User: The target is large ribosomal subunit protein uL23 from Pseudobdellovibrionaceae.

Target sequence: MKHLDLYPLITEKAALNAEAGTYVFKANQIYSKPEIRNFLEKKFDVKVESVRTAIFSRAQTNKRNAKVSKTYFKKVYVKLQKGMKIPLFEGV

Starting nanobody, numbered sequentially along the chain: QVQLQESGGGLVQAGGSLRLSCAAAGRTDDILAVGWFRQAPGKEREFVGTMQLYIHYTYYADSVKGRFIISRDNAKNTVYLQMNSLKPEDTAVYYCAALVRTSRGKYEYKYWGQGTQVTVSS

This is the structural model for those sequences.
């Protein structure tokens, strides 16, 4: 099974969304919706209701030469079937 | 089934550092997270921190935040707890535990190491 590098975006709002079954991750832009769905469903034995994605970019300016570079990331919104969760806060 | 073994405990002076190891064997693909817990004599076991293995997420108890760092070495199936700026109140037996799925949608720290003693002298 392919490992996907998923970085949860954890805030107070994200914790409230997790109780509602919605999780937000930052991910490499090359990951497809089916890949993300399959990875989470298999590793956590959950049923994913929907996956939404958006590409965002971060521009960085090199102070030395004033050149601008762009880095692209995928923001991933995963909604789980009611009653399911990813155990980010277990044992706290 | 999963087996865990802590190592690296010992005696250290206040302000010092120590690194604990948690080596995993058996069905290690079943491990979703490794948690660190500690228990001082006469007290209940308390949560120290946890690291998710398939999602990039690490969380720490307020009492250790900024001083303790969890890391891993995938090649060795080993998770580490780096303890910096140690205080006498950090004295405890430290345990690592594996979070696994026990049934659909249910998760437990089911497998535990034997513990390693950390003693911080003033």
């Amino acid at each position: 099974m392919k490992h996907l590098d998923l970085y949860p975006l954890i805030t107070e709002k994200a914790a409230l969304n997790a109780e509602a079954g919605t999780y937000v991750f930052k991910a490499n832009q090359i990951y497809s919706k089916p890949e993300i769905r399959n990875f989470l469903e298999k590793k956590f034995d959950v049923k994913v209701e929907s996956v939404r994605t958006a590409i965002f970019s971060r521009a960085q300016t090199n102070k030395r030469n004033a050149k601008v570079s762009k880095t692209y990331f995928k923001k991933v919104y995963v909604k789980l079937q009611k009653g399911m969760k990813i155990p980010l806060f277990e044992g706290v | 089934q999963v087996q865990l073994q802590e190592s690296g405990g010992g005696l250290v002076q206040a302000g010092g550092s120590l690194r604990l190891s948690c080596a995993a064997a058996g069905r290690t693909d079943d491990i979703l997270a490794v948690g660190w817990f500690r228990q001082a004599p006469g007290k209940e076991r308390e949560f120290v921190g946890t690291m998710q293995l398939y999602i990039h997420y690490t969380y720490y108890a307020d009492s250790v935040k900024g001083r303790f760092i969890i890391s891993r070495d995938n090649a060795k199936n080993t998770v580490y707890l780096q303890m910096n700026s140690l205080k006498p109140e950090d004295t405890a037996v430290y345990y690592c535990a594996a979070l696994v799925r026990t049934s659909r949608g249910k998760y437990e720290y089911k497998y535990w190491g034997q513990g390693t003693q950390v003693t911080v002298s003033s």

Expert: All structures and binding effects here are computed, not measured.

User: What do I55M and R104Y do to the nanobody?

Expert: They are predicted to be very damaging. In CDR2, methionine keeps isoleucine's contacts with target P8, F25 and F44 but loses L88, while binder H56 stops resting against target L6. In CDR3, Y104 lies against target M84, which arginine only grazed. Neither change can be blamed alone.

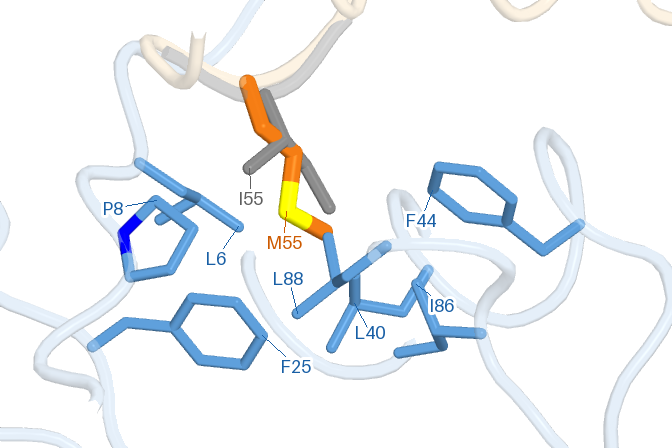
I55M beside target P8, F25, F44 and L88, with the old side chain gray, the new one orange and target residues blue. Each close-up shows one of several predicted models, with close polar atoms joined by dashes; the text counts only contacts that most of the models share.

User: What about H56K with Y107L?

Expert: This mutant comes out far behind in the prediction. Binder H56 hydrogen-bonds to target D5 and the L6 backbone, and Y107 to the backbone of target F44 and K85. Removing both rings may undermine these anchors, but the mutant cannot be placed reliably.

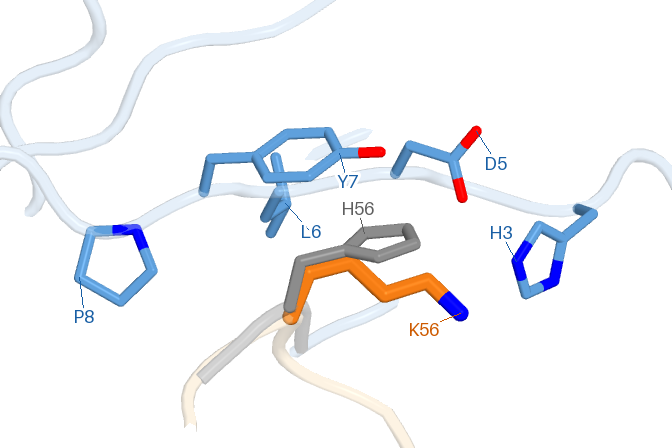
H56K near target D5, L6 and Y7.

User: And L53E with Y54R?

Expert: The pair is predicted to be very harmful. Originally, L53 brushes target H3 and Y54 leans on target K43. Arginine might repel that lysine, though no dependable arrangement emerges to show it.

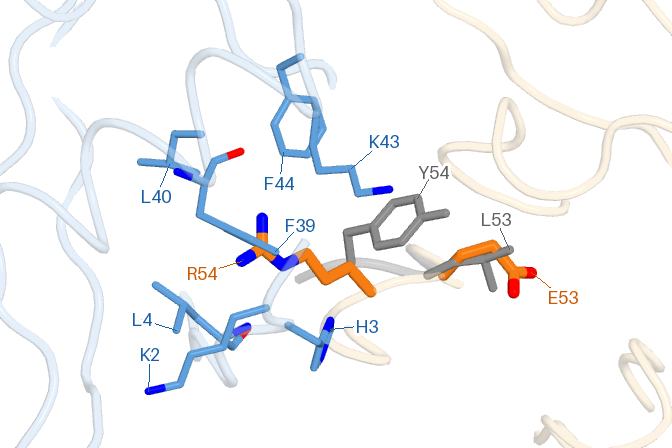
L53E and Y54R overlaid on the earlier pose, near target H3 and K43.

User: How do R101S and Y107H fare?

Expert: They are predicted to be advantageous and enter the baseline. S101 replaces a salt bridge to target D45 with a hydrogen bond. H107 keeps tyrosine's contacts with the target's F44 backbone and P87, giving up K85 and E90. Binder G105 gains a backbone hydrogen bond with D45, and Y109 reaches E90, so smaller side chains may let CDR3 settle better.

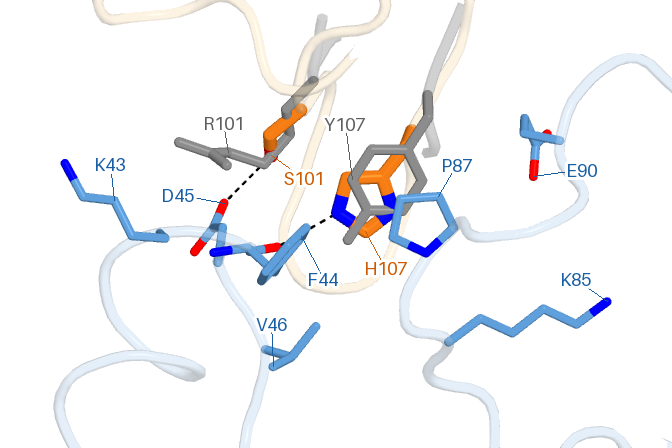
R101S and Y107H with target F44, D45 and P87.

User: From there, what about I55F and Y109L?

Expert: The prediction puts them far behind. F55 reaches more of the hydrophobic patch, adding target L6, L40, I86 and L88. However, L109 loses target E90 and G91, and binder F47 and Y59 release target V92. Loosening the target's tail may outweigh the gains.

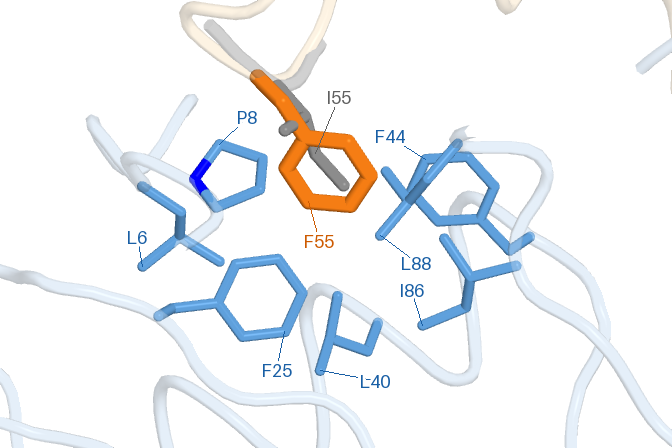
I55F among target L6, F25, L40, F44 and L88.

User: What happens with H56W and R104M?

Expert: They are predicted to be tolerated, without a gain, so the baseline stands. W56 preserves histidine's hydrogen bonds to target D5 and L6. M104 still touches target D45 and M84 and removes a positive charge near target K47, to no evident benefit.

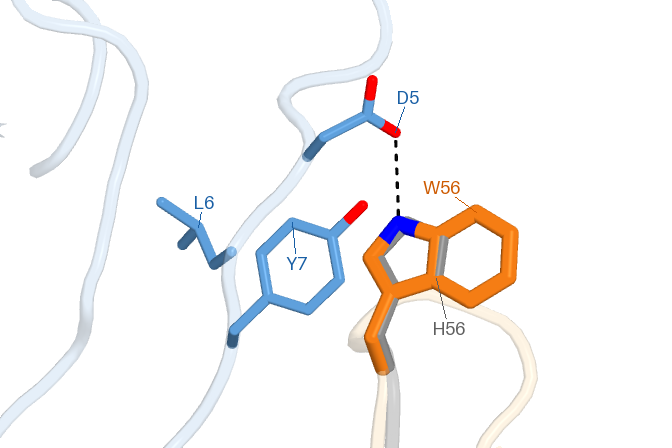
H56W alongside target D5, L6 and Y7.

User: Suppose I55F comes with H56Y?

Expert: That combination is predicted to be harmful. Y56 keeps histidine's contacts, while F55 again spreads across the hydrophobic patch. The contacts don't explain the setback, but both F55 mutants fall behind, suggesting that the ring is too bulky.

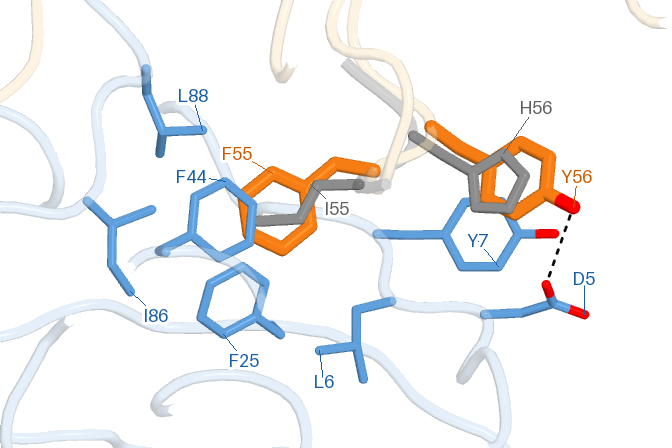
I55F and H56Y with target D5, Y7, F25 and F44.

User: What about L32E and Y59I?

Expert: They come out far behind in the prediction, with no trustworthy placement. In the baseline, CDR1's L32 meets target F44 and CDR2's Y59 meets target V92. A charge beside phenylalanine could be costly, as could shortening residue 59.

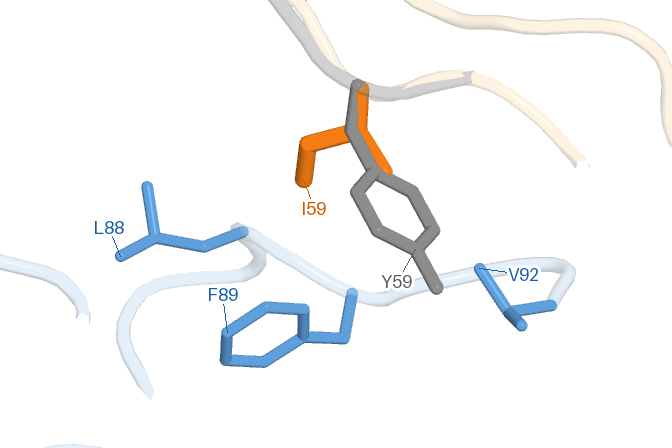
Y59I overlaid on the earlier pose, near target L88, F89 and V92.

User: And Y54F with Y57F?

Expert: This pair is predicted to be helpful and is carried forward. Both rings keep their target partners: K43 for F54, and P8, I10, L88 and F89 for F57. Binder F37 gains target G91 and Y59 gains F89, while I55 loses P8. Shedding hydroxyls plausibly suits this largely nonpolar surface, though neither change is isolated.

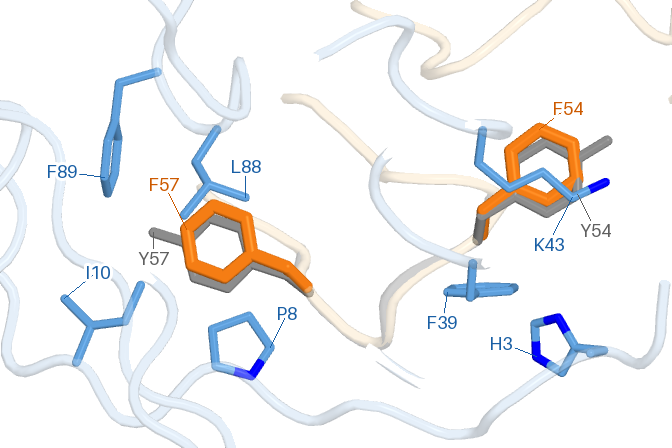
Y54F and Y57F with target P8, I10, K43, L88 and F89.

User: What do L99T and S103T do?

Expert: They are predicted to be severely damaging, leaving the binding geometry uncertain. Baseline L99 sits against target P87 and E90, whereas S103 hardly reaches target D45. Losing leucine's nonpolar reach seems the likelier cause.

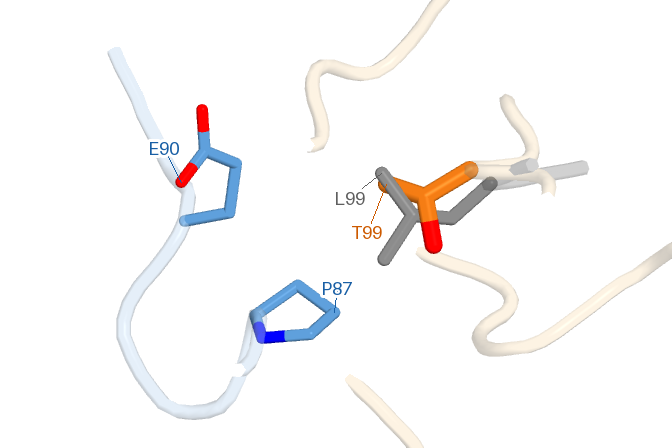
L99T beside target P87 and E90.

User: How about Y59W with Y109R?

Expert: In the prediction, this mutant falls far behind. The binder's tyrosines hold the target's tail, Y59 at F89 and V92, and Y109 at E90. Tryptophan may crowd it, and without a reliable model there is no evidence that arginine pairs with E90.

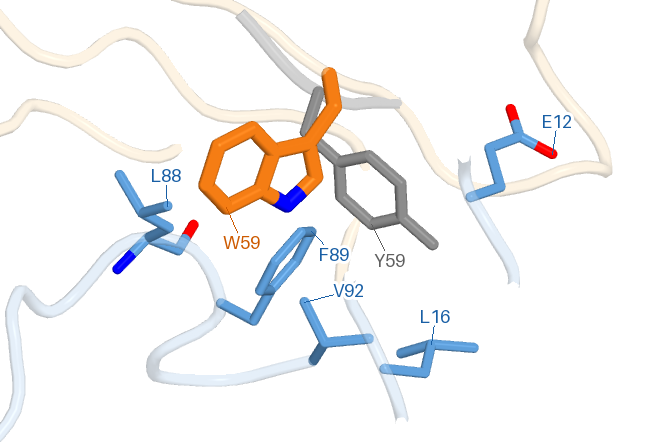
Y59W overlaid on the earlier pose, near target F89 and V92.

User: And I55L with S103T?

Expert: These are predicted to be harmless, but the baseline stays. L55 retains target L6 and F44 and adds P8 and F25. T103, like serine, only skims target D45, which points further toward L99T as the earlier problem.

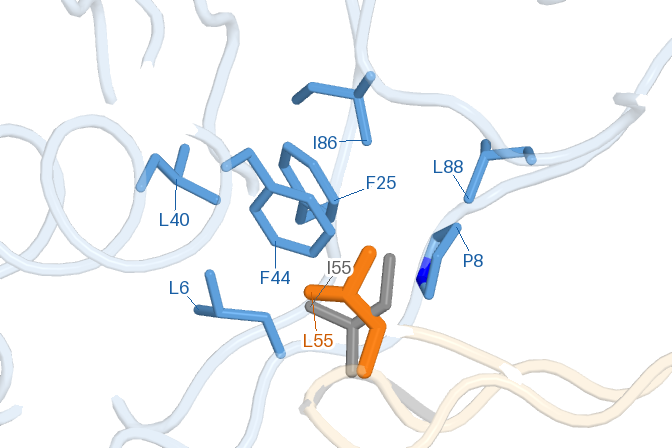
I55L among target L6, P8, F25 and F44.

User: What about F54Y and L99E?

Expert: They come out behind in the prediction. Y54 keeps target K43 and adds F44, while E99 keeps target P87 but loses E90. The glutamates may repel each other, although the restored hydroxyl could also contribute.

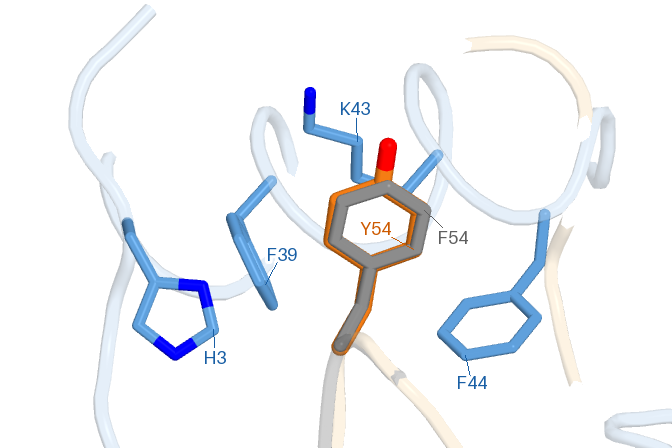
F54Y near target K43 and F44.

User: What follows from F57Y and Y59A?

Expert: The prediction is about level, so neither is kept. Y57 holds target P8, I10 and L88 but loses F89. A59 gives up target F89 and V92, suggesting that its ring is dispensable and that shortening alone doesn't explain the L32E and Y59I result.

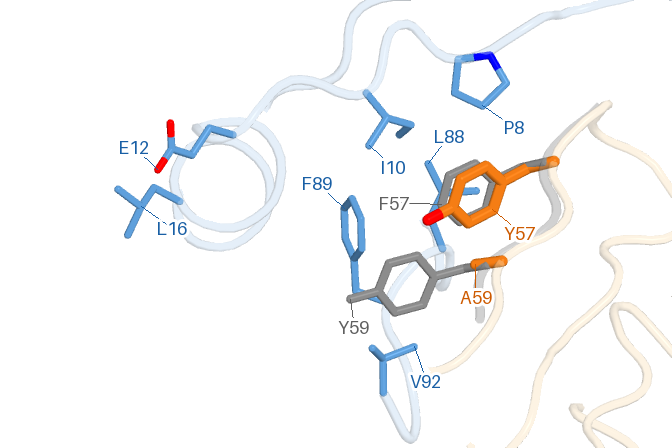
F57Y and Y59A with target P8, I10, F89 and V92.

User: How do Q52P and H107Y fare?

Expert: Together they are predicted to be highly damaging. Proline loses glutamine's hydrogen bond to the target's P87 backbone and may distort CDR2. Y107 regains target K85, but binder S101 loses its bond to target D45. Either change could matter.

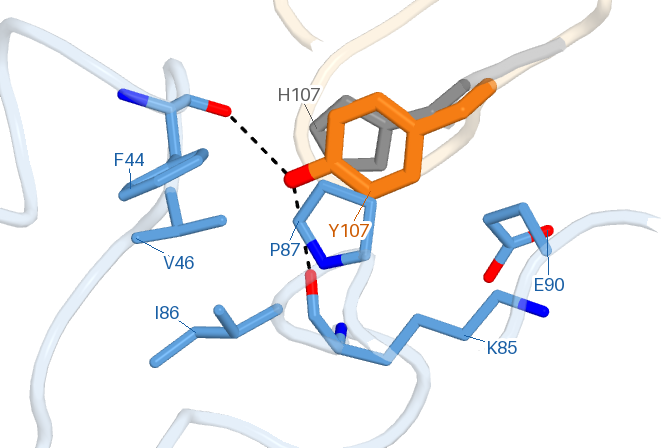
H107Y beside target F44, K85 and P87.

User: What about F54S with S101N?

Expert: They are predicted to be tolerated, leaving the baseline in place. S54 still touches target K43, so a ring seems unnecessary here. N101 trades the hydrogen bond to target D45 for one to the K43 backbone and lies against F44 and D45, possibly compensating.

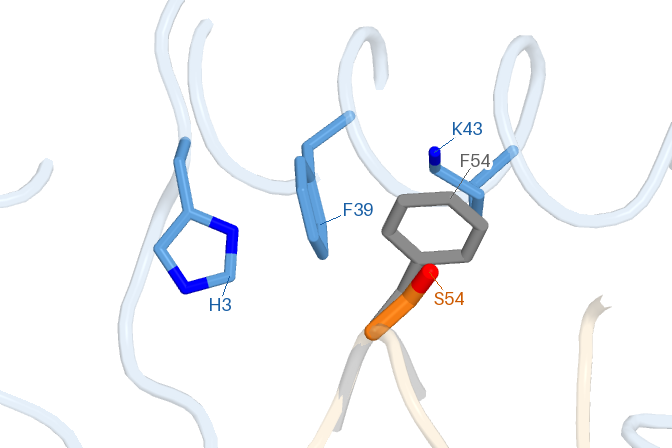
F54S near target H3, F39 and K43.

User: And I55V with R104N?

Expert: This mutant comes out roughly even in the prediction and is not adopted. V55 keeps target F44 and exchanges L6 for P8. N104 largely withdraws from target D45 and M84, suggesting that arginine's contacts there contribute little.

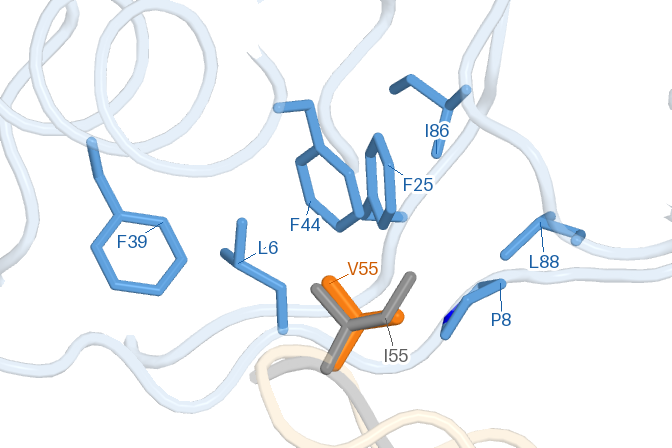
I55V among target L6, P8 and F44.

User: Which design is best overall?

Expert: The one carrying Y54F, Y57F, R101S and Y107H, which comes out far ahead of the start with a confidently predicted interface.

Final sequence: QVQLQESGGGLVQAGGSLRLSCAAAGRTDDILAVGWFRQAPGKEREFVGTMQLFIHFTYYADSVKGRFIISRDNAKNTVYLQMNSLKPEDTAVYYCAALVSTSRGKHEYKYWGQGTQVTVSS

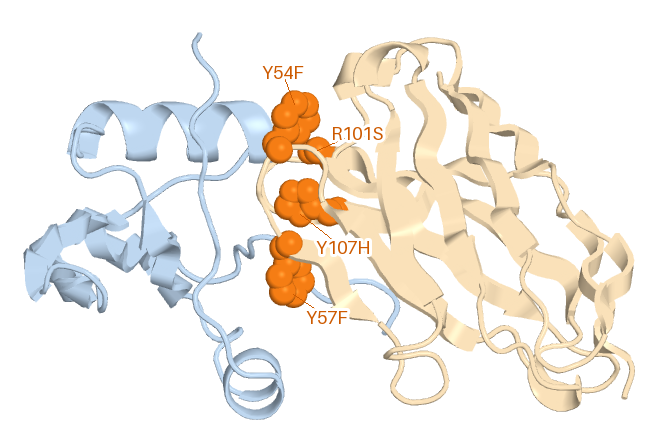
The final complex, with the target pale blue, the binder pale orange and side chains that differ from the start as orange spheres.

User: What does this target want from a binder?

Expert: The predictions favor nonpolar coverage anchored by hydrogen bonds. In CDR2, that means a branched aliphatic residue at 55 against target F44, an aromatic at 56 that can hydrogen-bond to target D5, and a ring at 57 over target P8, I10 and L88. Phenylalanines at 54 and 57 are favored over paired tyrosines. Keeping Q52 for the target's P87 backbone, L32 for F44 and L99 for P87 also looks preferable.

In CDR3, the favored pairing is a small polar residue at 101 with H107, alongside G105's backbone bond to target D45 and Y109 against target E90. Binder positions 103 and 104 allow some variation.

The predictions disfavor mutants with phenylalanine or methionine at 55, proline at 52, threonine at 99, leucine at 107 or 109, or new charges at these nonpolar contacts. Because the changes come in pairs, each single-position preference remains an inference.